The target is a peptidylprolyl isomerase from Alteromonadales, or possibly one domain of it. The binding site is a mostly helical surface that mixes hydrophobic side chains with charged and polar ones, and the binder is a 119-residue nanobody.

Target sequence: MSLTNTPDITVNGKTISAAMIDAEVQYHPAESRRQAMVKAAETLIIGELVTQKAMEKGIPLNPKSDAIEQNSQLIDSLLASEVCVPEATTEECERYYSANKGTFKTAPLIEASHILIASDPKDLEHRAESHALAVNLIHKLQGGESTLGELAKQFSSCPSKDVDGSLGQLSYGQTVREFERQVFAASEGLMPQPVETRYGYHVVLVARKVDGKPLSFDMVREKIKQYLNDKVHRKALSQYLHRLVSEADIQGFKFEFDDSMLMQ

Starting nanobody: EVQLVESGGGLVQPGRSLTLSCAASGFISDSAIMGWYRQAPGKQRELVAAILLTITDYADSVKGRFTISRDNAKNSIYLQMNSLRPEDTALYYCARRKPGKSPTDADYWGQGTQVTVSS

This is the structural model for those sequences.
């Protein structure tokens, strides 16, 4: 619902009509219509400035391409010529590796066992009963009354109950995501709360957790270089666009650089 | 190495909506141009939507109906397709380009997800 009139904007004499801005708002979800209008206007202004600069440079267009391909060609060509940054050096990559060694590891391996108390997430009463049972089983395990294998055989809906609830060795990608996220974050031992998944509630024992092995610099060098190159390029691109805006004659709109998409 | 995996395609009735997702397994930067392309049977692949930072563009045939968006936290690009028409039937691809590359010369392509709009 529109709450305000949208003024026309001019960008170096070229009009971006209120109708164009209103049509663009639908593509910029925000907490308020005003924020969406600001994002829409900024997007249209930046696009116009890039187009004007590309035309000023005389970048040729393929007349057989449709408009979106022509615009993309203009933007690609302009940015390639105007936003040129040196590649990250080996020394810069080494510094990044050393400062971030904890992130350069292979995936961990987990040996786990579980009891699945299956329940349909749409059946709220059964879901609540299943949760209560899972909690009770955790208490029994904490108290030493039973083993997980014994309780799995009695209560689990998973075929693993026939092998003491064992899931064997797990790595990323072998289980549903909601299970994986919770279990791989846990320490060794019985998880103190049931793990909820689309299948129901799991009582989980992490029998062994093997942290990932460190990756050497040589193994990750190219990934680091690509990351650093893109980071520097992103900053240079943002600075270039900021310069285009600050040099332009924009009427009907005022960029708030601290709040603009360019600062993000 | 970047892998792009599209999902969300299917068979839908005209006038309905679909959301396509493109999950990247590798590093993608919002300073890289990402695009959604489609290829209908017997036709050349065409760019239908593109995004760079927050700057978006659309083919005339989909303006007002399709929306491209990016979620950097999920390392994903989306295409919201509304008011679908039979002529939107195609295999839809997600692609990444480095700056300065032609729109048809992407470095990484997904395998595609089929969208069929039929009664």
């Amino acid at each position: 619902m529109s709450l305000t009139n949208t003024p026309d904007i001019t960008v170096n004499g070229k009009t971006i009509s209120a109708a164009m801005i209103d049509a663009e708002v639908q593509y910029h979800p925000a907490e308020s219509r005003r924020q969406a209008m600001v994002k829409a206007a900024e997007t249209l202004i930046i696009g116009e400035l890039v187009t004007q600069k590309a035309m000023e440079k005389g970048i040729p267009l393929n007349p057989k391409s449709d408009a979106i391909e022509q615009n993309s060609q203009l933007i690609d060509s302009l940015l390639a010529s105007e936003v040129c940054v040196p590649e990250a050096t080996t020394e810069e990559c080494e510094r990044y590796y050393s400062a971030n060694k904890g992130t350069f590891k292979t995936a961990p391996l987990i040996e786990a066992s579980h009891i699945l108390i299956a329940s349909d997430p749409k059946d709220l009463e059964h879901r609540a009963e299943s949760h209560a049972l899972a909690v009770n089983l955790i208490h029994k395990l904490q108290g030493g009354e039973s083993t997980l294998g014994e309780l799995a055989k009695q209560f689990s809906s998973c075929p693993s109950k026939d092998v003491d609830g064992s899931l064997g060795q797990l790595s990323y990608g072998q289980t549903v995501r909601e299970f994986e996220r919770q279990v791989f974050a846990a320490s060794e031992g019985l998880m103190p709360q049931p793990v909820e998944t689309r299948y129901g509630y799991h009582v989980v024992l992490v029998a062994r957790k093997v942290d990932g092995k460190p990756l050497s610099f040589d193994m990750v060098r190219e990934k680091i270089k690509q990351y650093l190159n893109d980071k520097v390029h992103r900053k240079a691109l943002s600075q270039y666009l900021h310069r285009l805006v600050s040099e332009a004659d924009i009427q009907g709109f005022k960029f708030e650089f601290d709040d603009s998409m360019l600062m993000q | 190495e970047v892998q792009l995996v599209e999902s969300g395609g299917g068979l839908v009735q005209p006038g309905r909506s679909l959301t396509l997702s493109c999950a990247a397994s590798g590093f993608i930067s919002d300073s890289a141009i990402m695009g959604w392309y489609r290829q209908a049977p017997g036709k050349q692949r065409e760019l239908v939507a593109a995004i760079l930072l927050t700057i978006t563009d659309y083919a005339d045939s989909v303006k007002g109906r399709f929306t491209i968006s990016r979620d950097n936290a999920k390392n994903s690009i989306y295409l919201q397709m509304n008011s679908l028409r039979p002529e939107d039937t195609a295999l839809y691809y997600c692609a990444r380009r480095k700056p300065g590359k032609s729109p048809t010369d992407a470095d990484y392509w997904g395998q595609g997800t089929q969208v069929t709009v039929s009664s």

All structures and binding outcomes here are computed predictions, not experimental findings. Residues are numbered sequentially along each chain, without an antibody numbering scheme. Every mutation is in the binder, and each mutant is built on and compared with the working design, the best one so far.

## Mutant 1: S31H

Q: S31, in CDR1, rests against target R234. How does S31H compare with the working design?

A: It probably matches it, and serine stays. Histidine lies against target H233 instead, apparently trading one contact for another of similar worth.

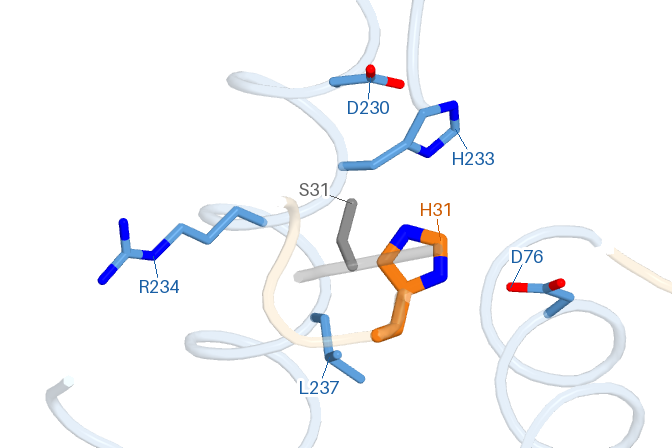
S31H near target H233 and R234, with the old side chain gray, the new one orange and target residues blue. Each close-up shows one of several predicted models, with close polar atoms joined by dashes; the text counts only contacts that most of the models share.

## Mutant 2: R97G

Q: R97, in CDR3, forms a hydrogen bond with target S72 and a salt bridge with target D76. Would R97G hurt the binder's grip?

A: Yes, it is predicted to weaken binding. No reliable bound arrangement emerges. Glycine has no side chain to supply either interaction and may also loosen the loop.

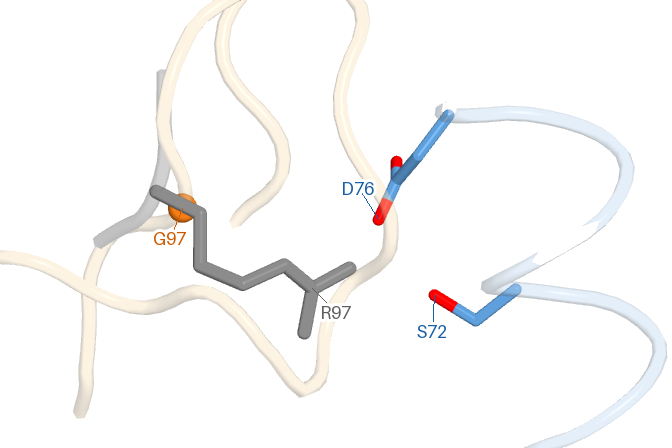
R97G laid onto the working design's pose, beside target S72 and D76.

## Mutant 3: R96N

Q: R96, in CDR3, only grazes target Q226. Would you expect R96N to help the binder engage?

A: No, it is expected to hinder engagement. The mutant's placement is uncertain, and so faint a contact does not explain the loss. Arginine may help shape the loop.

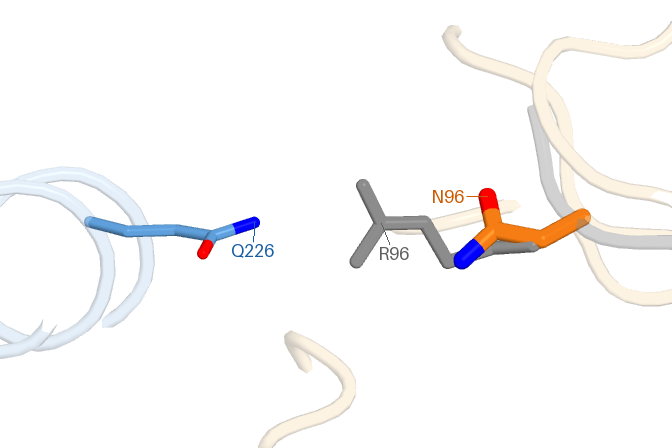
R96N overlaid on the working design's pose, near target Q226.

## Mutant 4: D57T

Q: D57, in CDR2, sits against target I68 and hydrogen-bonds to target N71. Is D57T a poorer binder than the working design?

A: Yes, it is predicted to be poorer, with no clear docking position. Threonine can form hydrogen bonds, but its branched, neutral side chain may not meet N71 as the carboxylate does.

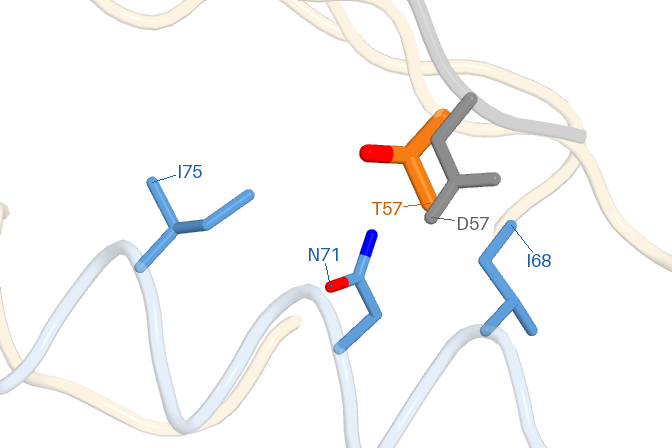
D57T with target I68, N71 and I75.

## Mutant 5: R97L

Q: R97L puts a hydrophobic side chain where the CDR3 arginine bonds with target S72 and D76. Does it make a weaker binder?

A: Yes, computed binding is weaker, and the new contacts are uncertain. Leucine offers bulk that glycine lacks, so bulk alone seems insufficient beside these polar residues.

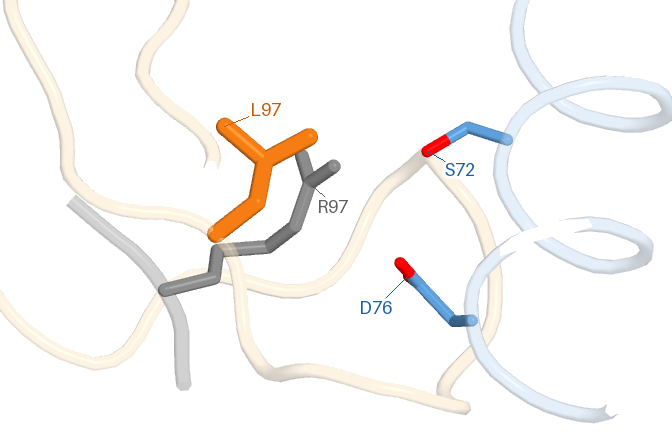
R97L superimposed on the working design's pose, with target S72 and D76.

## Mutant 6: P103L

Q: P103, in CDR3, lies against target S72 and Q73. How does P103L fare against the working design?

A: It probably underperforms, and the complex cannot be modelled with confidence. Proline's ring restricts the backbone, so a larger, more flexible leucine may disturb the loop's fit against this helix.

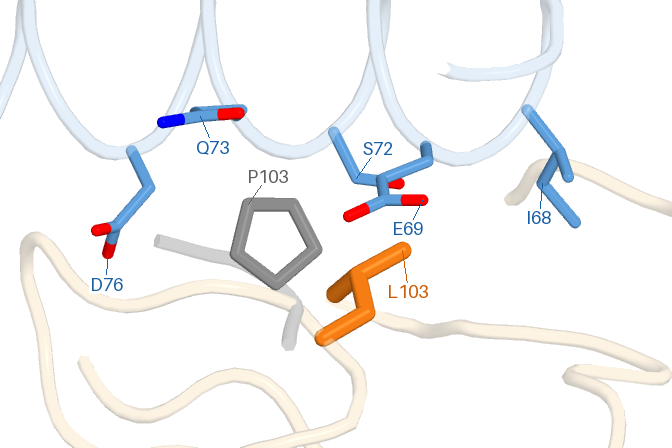
P103L near target E69, S72 and Q73.

## Mutant 7: L53Y

Q: L53, in CDR2, makes only glancing contact with target L237 and L241. Would L53Y loosen the binder's hold?

A: Yes, the predicted hold is weaker. Where the mutant sits is unclear, but a rigid ring with a polar hydroxyl may suit this leucine patch less well than another leucine does.

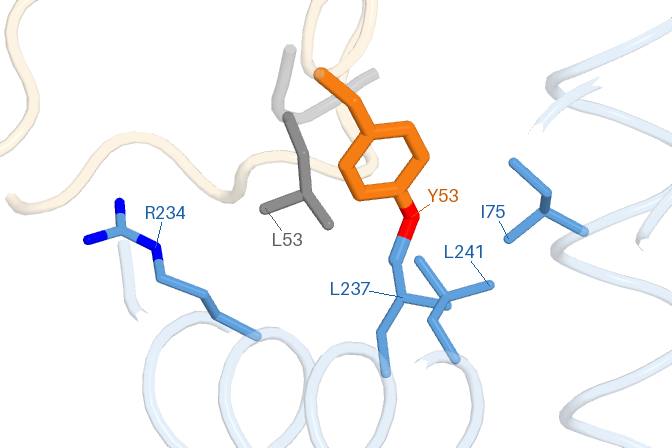
L53Y with target R234, L237 and L241.

## Mutant 8: F27L

Q: F27, in CDR1, presses against target Y227 and D230. Should F27L help the binder engage the target?

A: No, modelled engagement suffers, and no dependable complex is found. Leucine remains hydrophobic but lacks the broad aromatic face that likely suits Y227.

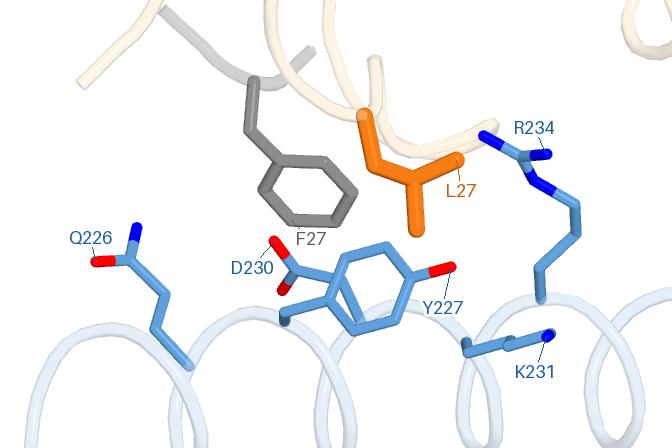
F27L beside target Q226, Y227 and D230.

## Mutant 9: T54L

Q: T54, in CDR2, contacts target M261. Does T54L bind more poorly than the working design?

A: Yes, by prediction it does, and its binding geometry is unresolved. Leucine looks like a natural partner for methionine, but this spot may need threonine's smaller size or its hydroxyl.

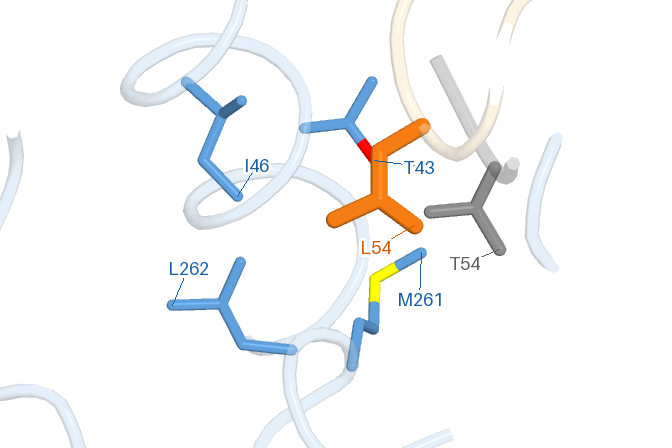
T54L among target T43, I46, M261 and L262.

## Mutant 10: R97N

Q: R97N offers a neutral amide in place of the CDR3 arginine that bonds with target S72 and D76. Does it weaken the binder?

A: Yes, weaker binding is predicted, again without a trustworthy placement. Glycine, leucine and asparagine all fall short, which suggests that this position needs arginine's positive charge, its reach or both.

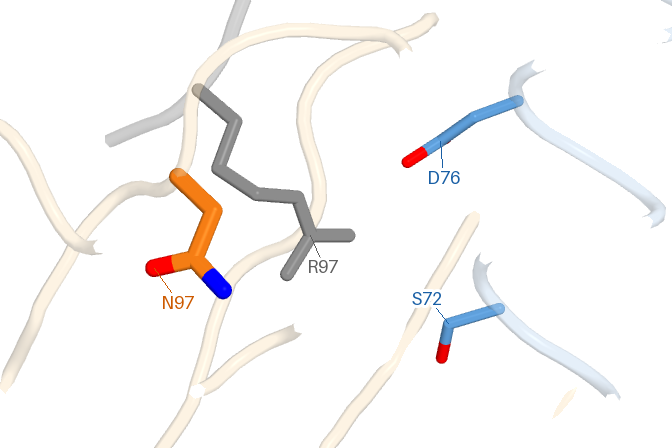
R97N with target S72 and D76.

## Mutant 11: T56R

Q: T56, in CDR2, has no consistent contact with the target. How does T56R measure up to the working design?

A: The two are predicted to be about equal, so the starting nanobody remains the working design. Arginine forms a salt bridge with target E24, but the cost of desolvating and immobilizing the pair may cancel the gain.

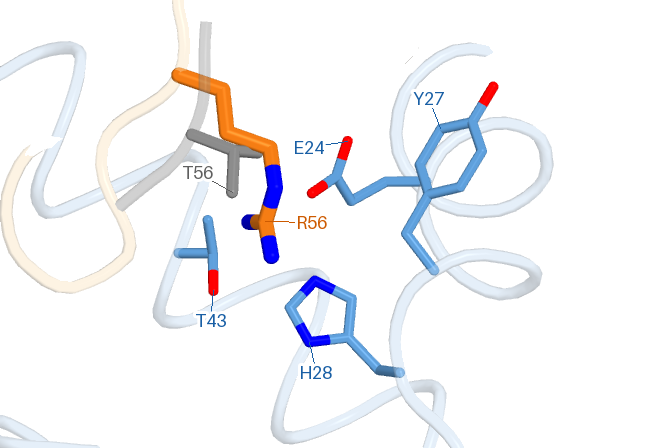
T56R near target E24, Y27 and H28.

## Mutant 12: P99Y

Q: P99, in CDR3, leans on target H233. Would P99Y hurt the binder's grip?

A: No, it greatly improves the predicted grip and is carried forward. Tyrosine keeps the H233 contact and also reaches target L79 and A80, while binder S31 gains a hydrogen bond to H233. The larger ring probably covers hydrophobic surface that proline leaves open, spanning two helical stretches of the target.

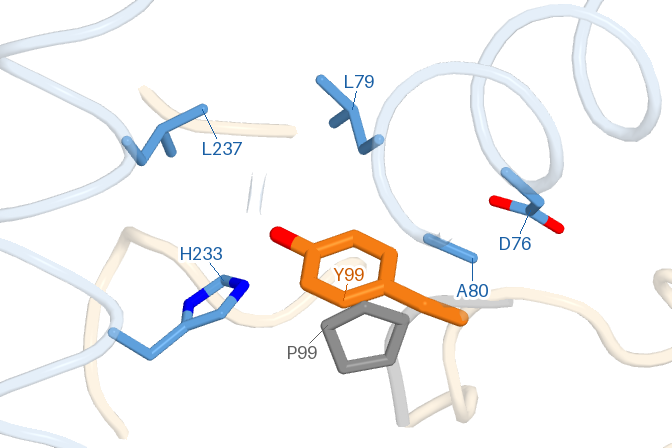
P99Y with target L79, A80 and H233.

## Mutant 13: D30S

Q: D30, in CDR1, lies against target R234 and forms a salt bridge with it. Would you expect D30S to aid engagement?

A: No, it is expected to hinder engagement severely, leaving no well-defined complex. Serine is shorter and uncharged, so the loss of the pairing with R234 is the likely cause.

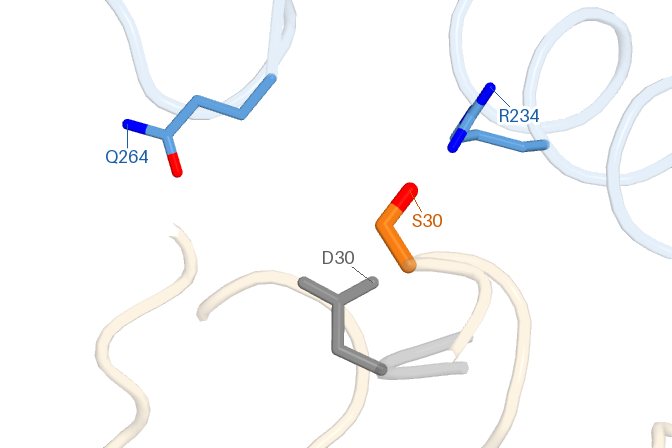
D30S with target R234 and Q264.

## Mutant 14: S31N

Q: S31, in CDR1, now hydrogen-bonds to target H233 as well as touching target R234. Is S31N a poorer binder than the working design?

A: Yes, it is predicted to be far poorer, and its contacts cannot be assigned. The larger amide may disrupt the bond to H233. Histidine is tolerated here in the starting nanobody, which lacks that bond, so the position may be more demanding once Y99 is present.

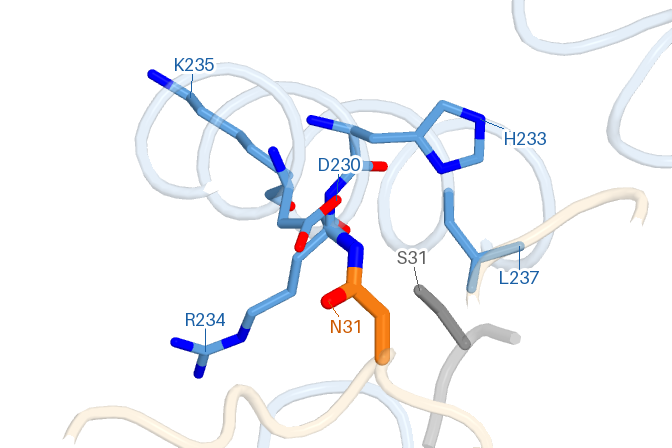
S31N near target D230, H233 and R234.

## Mutant 15: L52F

Q: L52, in CDR2, just brushes target I75, L79 and L237. Does L52F make a weaker binder?

A: No, predicted binding is in fact stronger, and L52F joins P99Y in the working design. Phenylalanine settles against those same hydrophobic residues, probably filling space that leucine leaves empty. Elsewhere, binder I33 gains contact with target I75, binder L53 exchanges target R234 for L262, and binder P103 loses contact with target S72. Some of the benefit may come from this wider adjustment.

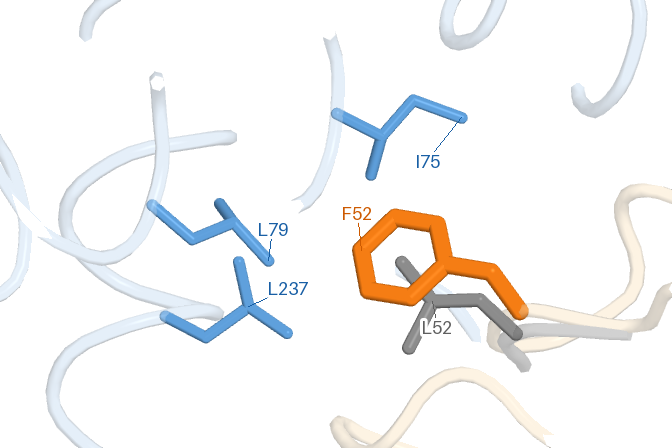
L52F with target I75, L79 and L237.

## Mutant 16: Y99N

Q: With F52 present, Y99 in CDR3 is modelled in a different position. It lies along target E69, S72, Q73 and D76, with a hydrogen bond to E69 and a backbone hydrogen bond to D76. How does Y99N compare with the working design?

A: It is predicted to underperform by a wide margin, so tyrosine stays. Asparagine keeps no stable contact with the target, and binder L53 loses its contact with target L262. A small amide apparently cannot replace the ring's reach and surface.

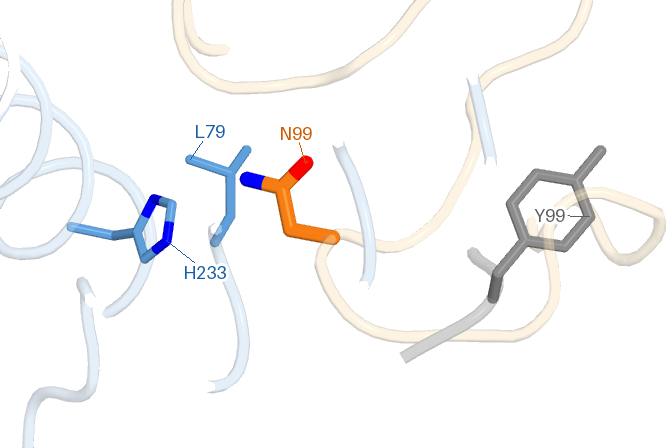
Y99N, with the previous binder laid onto the mutant's pose, near target L79 and H233.

## Mutant 17: D57Y

Q: D57, in CDR2, still touches target I68 and hydrogen-bonds to target N71. Would D57Y hurt the binder's hold?

A: Yes, computed binding weakens sharply, with no convincing fit to the target. Tyrosine may both lose the bond to N71 and crowd the helix. Since the smaller threonine also does worse, aspartate's particular shape and charge seem to matter.

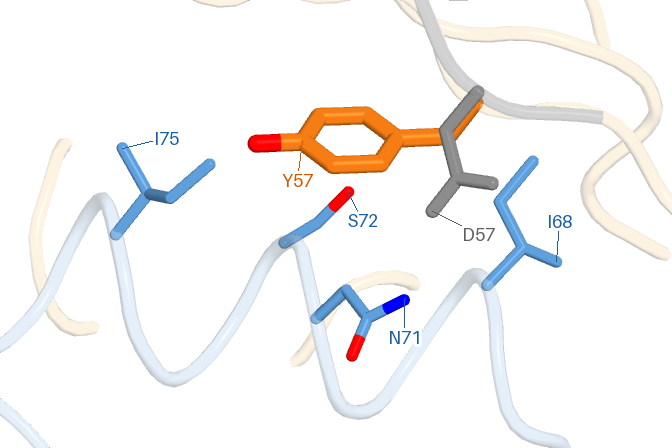
D57Y placed on the working design's pose, with target I68, N71, S72 and I75.

## What this target wants

The best design overall is P99Y+L52F, which is predicted to bind far better than the start and has a confidently modelled interface.

Final sequence: EVQLVESGGGLVQPGRSLTLSCAASGFISDSAIMGWYRQAPGKQRELVAAIFLTITDYADSVKGRFTISRDNAKNSIYLQMNSLRPEDTALYYCARRKYGKSPTDADYWGQGTQVTVSS

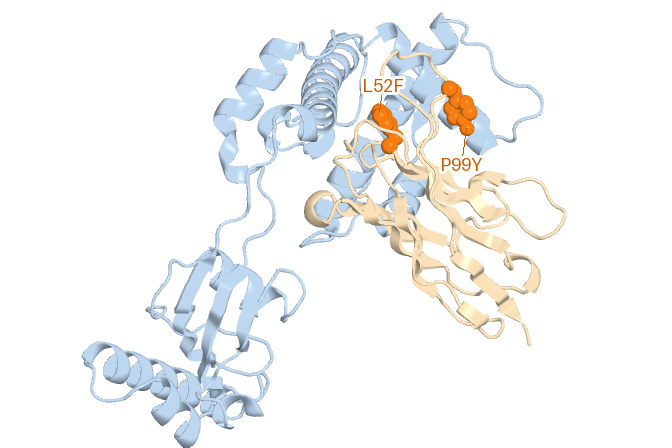
The whole final complex, with the target pale blue, the binder pale orange and the P99Y+L52F side chains as orange spheres.

The predictions favor aromatic side chains at binder positions 52 and 99. Phenylalanine at 52 covers the hydrophobic patch of target I75, L79 and L237. Tyrosine at 99 offers both packing and hydrogen bonding, although its partners differ between modelled complexes. They also favor keeping the ring of binder F27 against target Y227.

Around these rings, the predictions favor closely matched polar partners: binder D30 with target R234, binder S31 with target H233, and binder D57 with target N71. Position 97 appears to need a long, positive side chain, which pairs with target D76 at the start and E69 in the final design. In CDR2, leucine suits position 53, beside target L237 and L262, and threonine suits 54, where it ends up hydrogen-bonded to target T43. Binder R96 and P103 are also worth keeping, perhaps for the shape of CDR3.

The predictions argue against removing the charges at 30 and 97, shrinking the rings at 27 and 99, or adding bulk indiscriminately, as with tyrosine at 53 or 57 and leucine at 54. An extra salt bridge from position 56 brings no clear predicted gain. Added size seems to pay where it reaches uncovered hydrophobic surface while the binder keeps its key polar side chains.